# A nanobody against an Hsp20/alpha crystallin family protein

The site on this Hsp20/alpha crystallin family protein, from a Myxococcales bacterium, posed a mixed chemical problem. Hydrophobic side chains on its strands lay beside a glutamate and arginine-bearing loops, so a binder had to cover nonpolar surface while accommodating charges and polar backbone groups. All structures and binding effects described here were computed, not measured.

Target sequence: MHDRDESVARLLRFRQSLEQLIEDVLPGPADSLAAGGPPAPLDVFLRPDEVEIHVELPGARARDLEVSALGQRLVIEGVRPGERAEAGSYLCLERPIGRFRRVVELPVVADTRRATGHLRDGVLVVRIPRIQDRRGTPRPVPIDETPPR

Starting nanobody: QVQLQESGGGLVQPGGSLRLSCAASGRTFRYYPMGWFRQAPGKGREFVASINMAGDSTDYTDSVKGRFTISRDNAKNTMYLQMNNLKPEDTATYYCARMSIIPTPNPEDSAKHWGQGTQVTVSS

Predicted structure:
């Protein structure tokens, strides 16, 4: 009784993890290579002059991460540290470990060629400057405080 | 997937000039920052210069500032290093590298793919 219920619960959690992985791997152009592993959670935050992306990557090192730009898409990929336990049985298997790849479609026109990244405390922050739209943007009165020489 | 091939190395006298090229295969060159590193015999690999994906932000190690200029032509999938006023201490194997936008304290840790290298020898 208890072993069957535990096994069913484990299968359902595993199925949910597989479905999430499949959803992250399947979308995109035919030449997009699917990366293994579950997705890294992320937020996309829109500021007036930039797009800011926060990616949750506990334990990751900068050398194991990569961010690249394909037009108005960012590809964030790498390896999250961790090992699967060898003895015993998983009662819950939710922690994402191993290789991952996220493709983020930017919600506004942004200059991905000037994207920058910063990893701190397990969170990767990617900043992408927005491209200024001259139509409908008030022309600011510049206050140039460049020190005189 | 990405292959990088350096060219343009050779033997030059002190004060001379060389221009290194790094040709990238495939369609991914414009998606990454790029860099040049060098390795003298018996030493570790040293950062020389880097350039962002747009080509408008560059960085140089102090010993080459004012003498070396990094540039890129994204239409030709090629990065360049113009080396002027060469000195014997510039003698090394020069490597191009595809870089990450995530900085690291040691720039080598941001390099993801390497070329095979081209030799630059500065001697009289």
């Amino acid at each position: 009784m208890h072993d069957r219920d535990e096994s069913v619960a484990r299968l359902l959690r595993f199925r949910q993890s597989l479905e999430q992985l499949i959803e992250d791997v399947l979308p995109g152009p035919a030449d997009s290579l699917a990366a293994g592993g579950p997705p890294a959670p992320l937020d996309v935050f829109l500021r007036p002059d930039e797009v800011e992306i926060h990616v949750e990557l506990p334990g990751a090192r900068a050398r194991d991460l990569e961010v690249s730009a394909l037009g108005q898409r960012l590809v964030i990929e790498g390896v999250r540290p961790g090992e699967r336990a060898e003895a015993g049985s998983y009662l819950c298997l939710e922690r994402p470990i191993g290789r991952f790849r996220r493709v983020v479609e930017l919600p506004v026109v942004a200059d991905t060629r000037r994207a920058t990244g910063h990893l701190r405390d397990g969170v990767l922050v990617v900043r992408i400057p927005r491209i200024q739209d001259r139509r409908g943007t008030p022309r600011p009165v510049p206050i140039d405080e460049t020190p005189p020489r | 997937q990405v292959q990088l091939q350096e060219s343009g190395g050779g033997l030059v006298q002190p004060g001379g000039s060389l221009r290194l090229s790094c040709a990238a295969s495939g369609r991914t060159f414009r998606y990454y920052p790029m860099g040049w590193f060098r390795q003298a015999p018996g030493k570790g690999r040293e950062f020389v210069a880097s350039i962002n994906m747009a080509g408008d932000s560059t960085d140089y190690t102090d010993s080459v500032k004012g003498r070396f200029t990094i540039s890129r032509d994204n239409a030709k999938n090629t990065m360049y290093l113009q080396m002027n006023n060469l000195k014997p201490e510039d003698t090394a194997t020069y490597y191009c590298a595809r870089m990450s936008i995530i900085p690291t304290p040691n720039p080598e840790d941001s390099a993801k793919h390497w070329g095979q290298g081209t030799q630059v020898t500065v001697s009289s």

Residues were numbered sequentially along each chain, without an antibody numbering scheme. In the starting model, the binder's CDR1 lay against target S68 and L70, CDR2 met target R113 and R114, and CDR3 spanned the target segments around V67 and G117. Each variant was made from, and compared with, the baseline, meaning the best design at that point.

## CDR3 along the target strands

S100A made the nanobody a far poorer predicted binder. Binder S100 had only grazed target L65, yet with alanine the complex could not be modelled reliably. So slight a contact did not explain the loss, although the serine hydroxyl may have helped to shape CDR3.

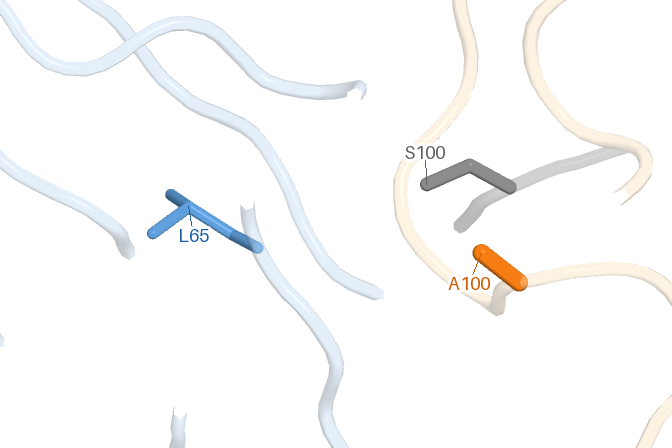
S100A near target L65, with the old side chain in gray, the new one in orange and the target in blue. Here and below, any dashes link polar atoms that lie close in one sampled model; only those that persist from model to model count as bonds in the text.

P103K was predicted to improve binding and was carried forward. Binder P103 had made marginal contact with target A62 and G117. The lysine rested against target T116 and H118 and formed a backbone hydrogen bond with G117, while binder K112 gained a hydrogen bond to the backbone of target A62. Proline lacks an amide hydrogen and restricts the chain, so replacing it plausibly let CDR3 pair with the target strand.

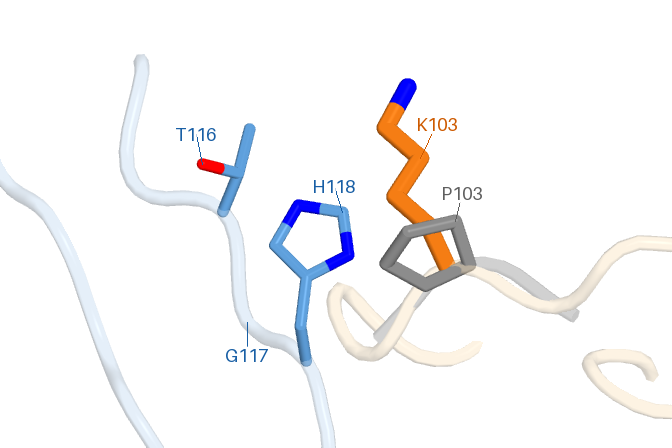
P103K with target T116, G117 and H118, the old binder overlaid on the new pose.

## CDR1, CDR2 and the central strand contacts

With Y32F, the modelled interface improved, giving a new baseline. In CDR1, Y32 had contacted target E66 and S68 and hydrogen-bonded to E66, whereas phenylalanine kept only the S68 contact. The contacts alone did not account for the gain. Possibly the hydroxyl's bond had not repaid the cost of removing it from water.

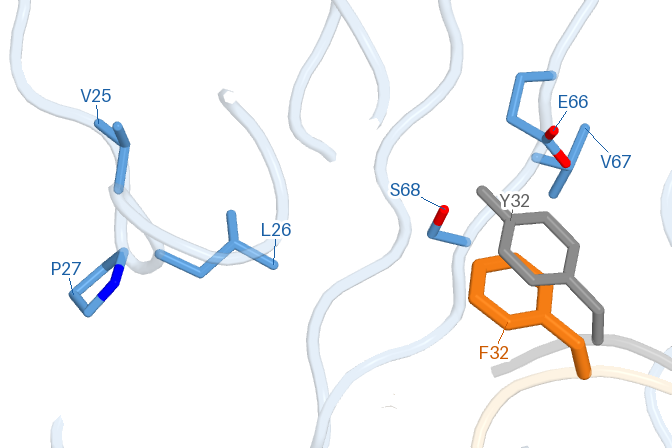
Y32F among target V25, L26, P27, E66, V67 and S68.

Y31S/M53A/I101V was superior by the score, and all three substitutions were kept. In CDR1, Y31 had brushed target A69, while serine made no lasting contact. In CDR2, A53 stayed against target R113 as methionine had, and added a backbone hydrogen bond to it. In CDR3, V101 retained the isoleucine's packing with target V67 and A115 and its backbone bond to G117, but lost contact with T116. Smaller side chains may have eased the backbone's approach, though no single substitution could be credited.

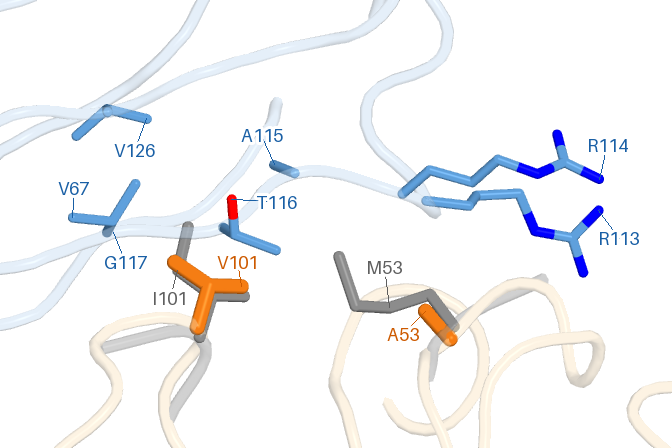
I101V and M53A with nearby target residues, including V67, R113, A115 and G117.

## CDR2 and the arginine loop

A53T was predicted to be tolerated, without a gain, so alanine stayed. Threonine still lay against target R113 but lost the backbone hydrogen bond, and binder V101 lost its contact with target A115. Neither interaction therefore appeared essential.

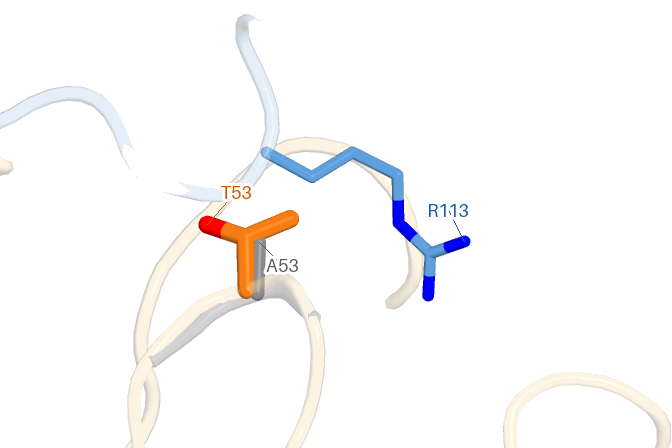
A53T beside target R113.

The modelled interface deteriorated sharply with D56F. Binder D56 had formed a salt bridge with target R114, while phenylalanine found no stable partner. The likely cost was the removal of a negative charge that complemented this basic loop.

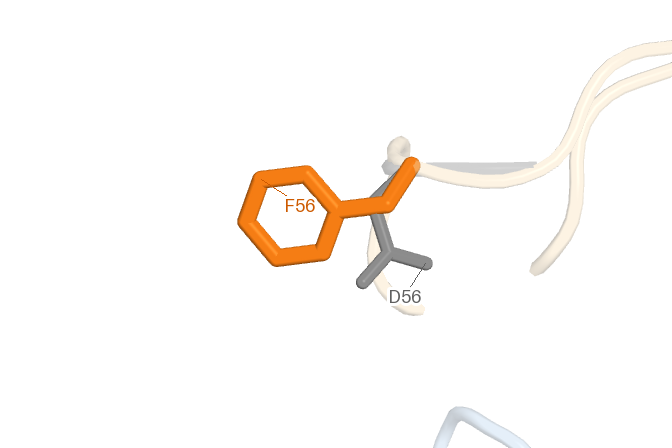
D56F, with the old binder overlaid on the new pose.

## The hydrophobic patch and the CDR1 rim

I102S was predicted to be severely damaging. The CDR3 isoleucine had nestled among target L65, V67, G117 and L124, and with serine no dependable binding pose emerged. A small polar side chain presumably could not cover this largely aliphatic patch.

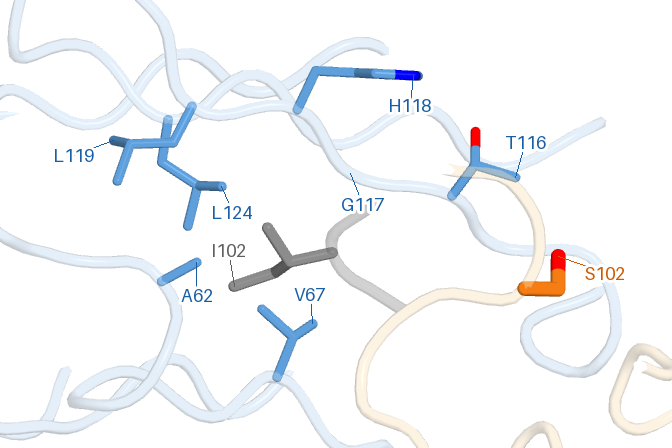
I102S overlaid on the earlier pose, with target residues including A62, V67, G117 and L124.

R30N left predicted binding essentially unchanged and was not adopted. Both arginine and asparagine at this CDR1 position only skimmed target R113, consistent with a peripheral role.

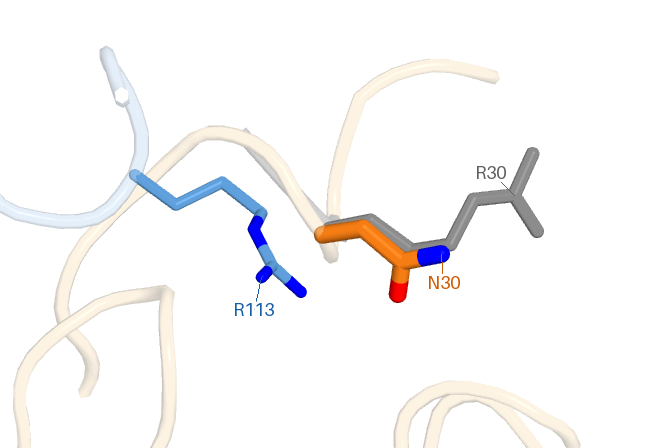
R30N near target R113.

R30L/D56Y/I102V was far inferior by the score. Binder L30, like the arginine, hardly reached target R113. Binder Y56 leaned on target R114 in place of the salt bridge. Binder V102 kept target L124 and picked up A62, but lost the isoleucine's contacts with L65, V67 and G117. Binder K112 also lost its bond to the backbone of target A62. Both the missing charge and the reduced hydrophobic coverage were plausible causes, but their shares could not be separated.

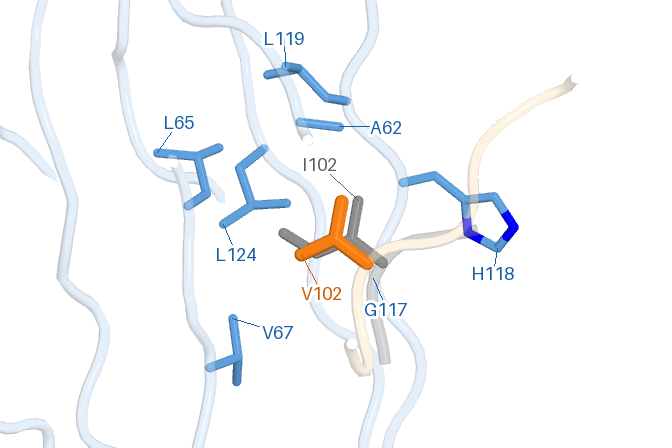
I102V with surrounding target residues, including A62, L65, V67 and L124.

F32I was predicted to impair binding. Binder F32 had rested on target S68, whereas isoleucine held no consistent contact and the nanobody shifted on the target. A flat aromatic ring probably reached this strand more readily than a shorter, branched side chain.

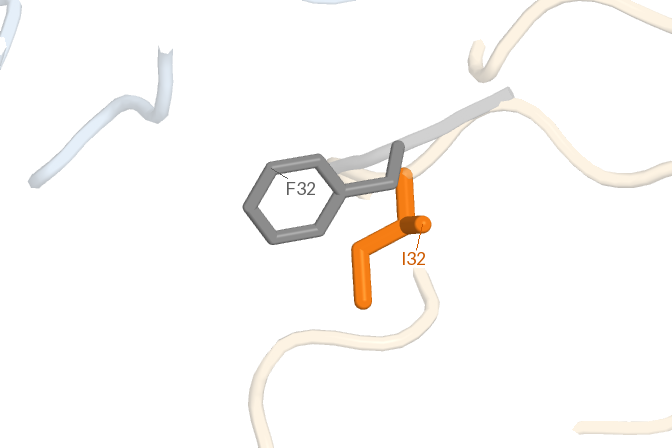
F32I, with the old binder superimposed on the new pose.

## Along the target from R113 to H118

K103Y was about level with the baseline by the score, and lysine was retained. Tyrosine preserved the backbone hydrogen bond to target G117 and the packing with H118, but gave up T116. That two such different side chains served equally suggested that the earlier gain at binder position 103 had come mainly from removing proline.

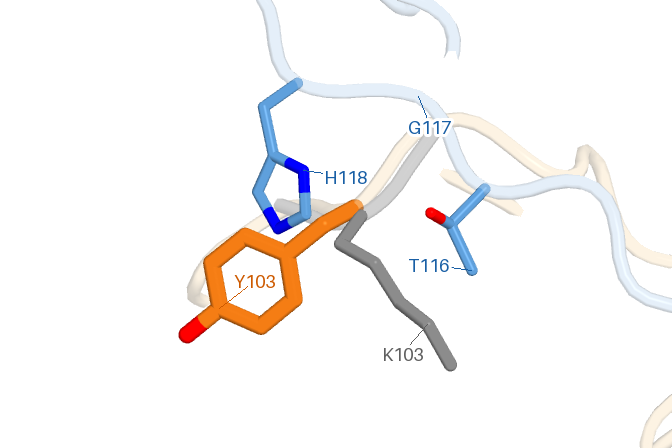
K103Y alongside target T116, G117 and H118.

R30D was predicted to be tolerated, and the baseline stood. Aspartate made the same glancing contact with target R113 as arginine had. Even reversing the charge brought no clear benefit, perhaps because this binder position sat too far out to form a salt bridge.

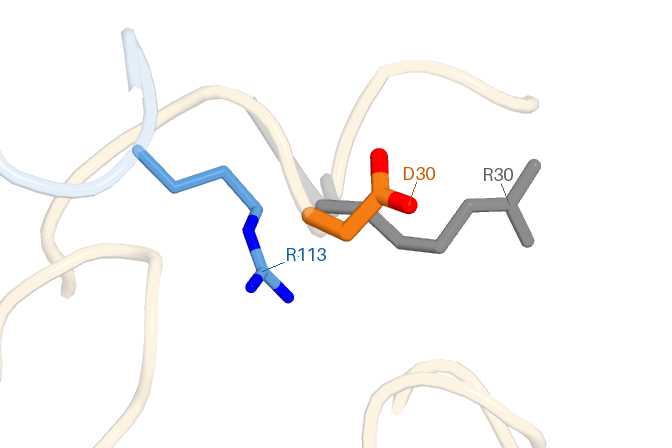
R30D near target R113.

A53E gave a poorer predicted binder. Glutamate remained against target R113 without the alanine's backbone hydrogen bond, and binder V101 lost contact with target A115. Threonine had caused the same losses harmlessly, so these did not explain the result. One possibility was that the carboxylate became partly buried without gaining a salt bridge.

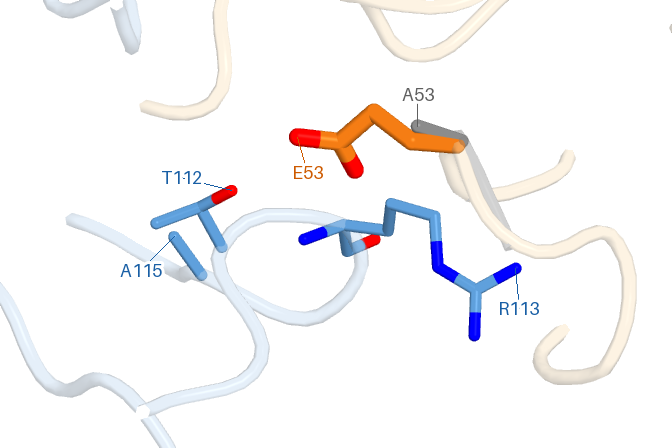
A53E with target T112, R113 and A115, the old binder overlaid on the new pose.

## Small residues in CDR3 and CDR2

S100V was predicted to impair binding greatly. In the baseline, binder S100 made only faint contact with target E66, but the valine variant could not be placed with confidence. Alanine and valine both lack the hydroxyl, which supported, without proving, a structural role for serine within CDR3.

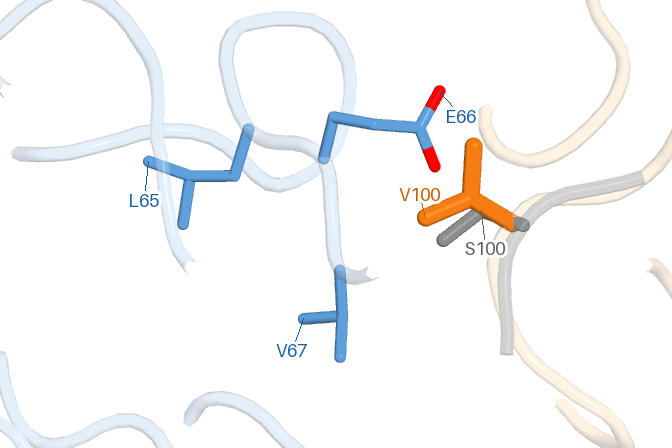
S100V overlaid on the earlier pose, with target L65, E66 and V67.

With A54P, the modelled interface neither improved nor deteriorated appreciably, and alanine was kept. Proline maintained the packing against target R113 and R114, but binder positions 53 and 54 both lost their backbone hydrogen bonds to R113. Either those bonds contributed little, or a stiffer CDR2 offset their loss.

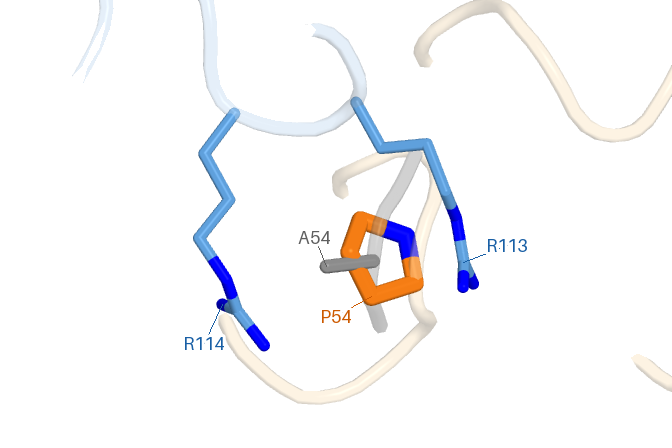
A54P beside target R113 and R114.

## The whole interface

The best design carried Y31S/Y32F/M53A/I101V/P103K. It was a far better predicted binder than the starting nanobody, and its interface was modelled with confidence.

Final sequence: QVQLQESGGGLVQPGGSLRLSCAASGRTFRSFPMGWFRQAPGKGREFVASINAAGDSTDYTDSVKGRFTISRDNAKNTMYLQMNNLKPEDTATYYCARMSVIKTPNPEDSAKHWGQGTQVTVSS

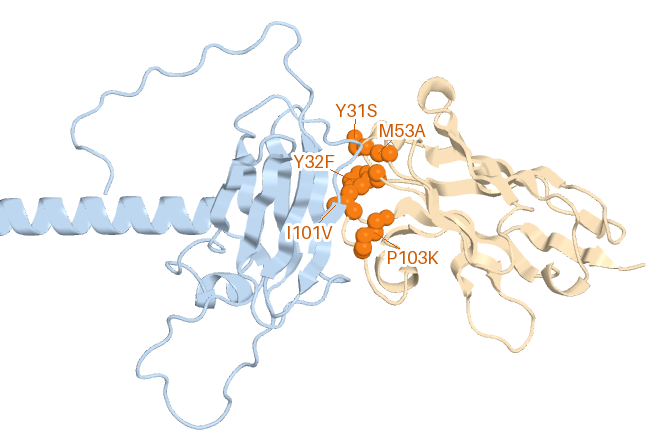
The final complex, with the target in pale blue, the binder in pale orange and the side chains that differ from the start as orange spheres.

The predictions favored an interface centered on CDR3. There, I102 supplied aliphatic bulk for the target's L65, V67 and L124, flanked by binder V101 and a lysine or tyrosine at 103, whose backbones bonded to target G117. They also favored serine at binder position 100, phenylalanine at 32 against target S68, and aspartate at 56 opposite target R114. Binder R98 and D109 formed salt bridges with target E66 and R63, respectively, and binder K112 bonded to the target backbone, although none of these three was varied.

Elsewhere on the binder, the models accepted either charge at 30, alanine or threonine at 53, and alanine or proline at 54. They disfavored a small polar residue at 102, proline at 103, nonpolar replacements at 100, isoleucine at 32, glutamate at 53, and an aromatic ring in place of the negative charge at 56.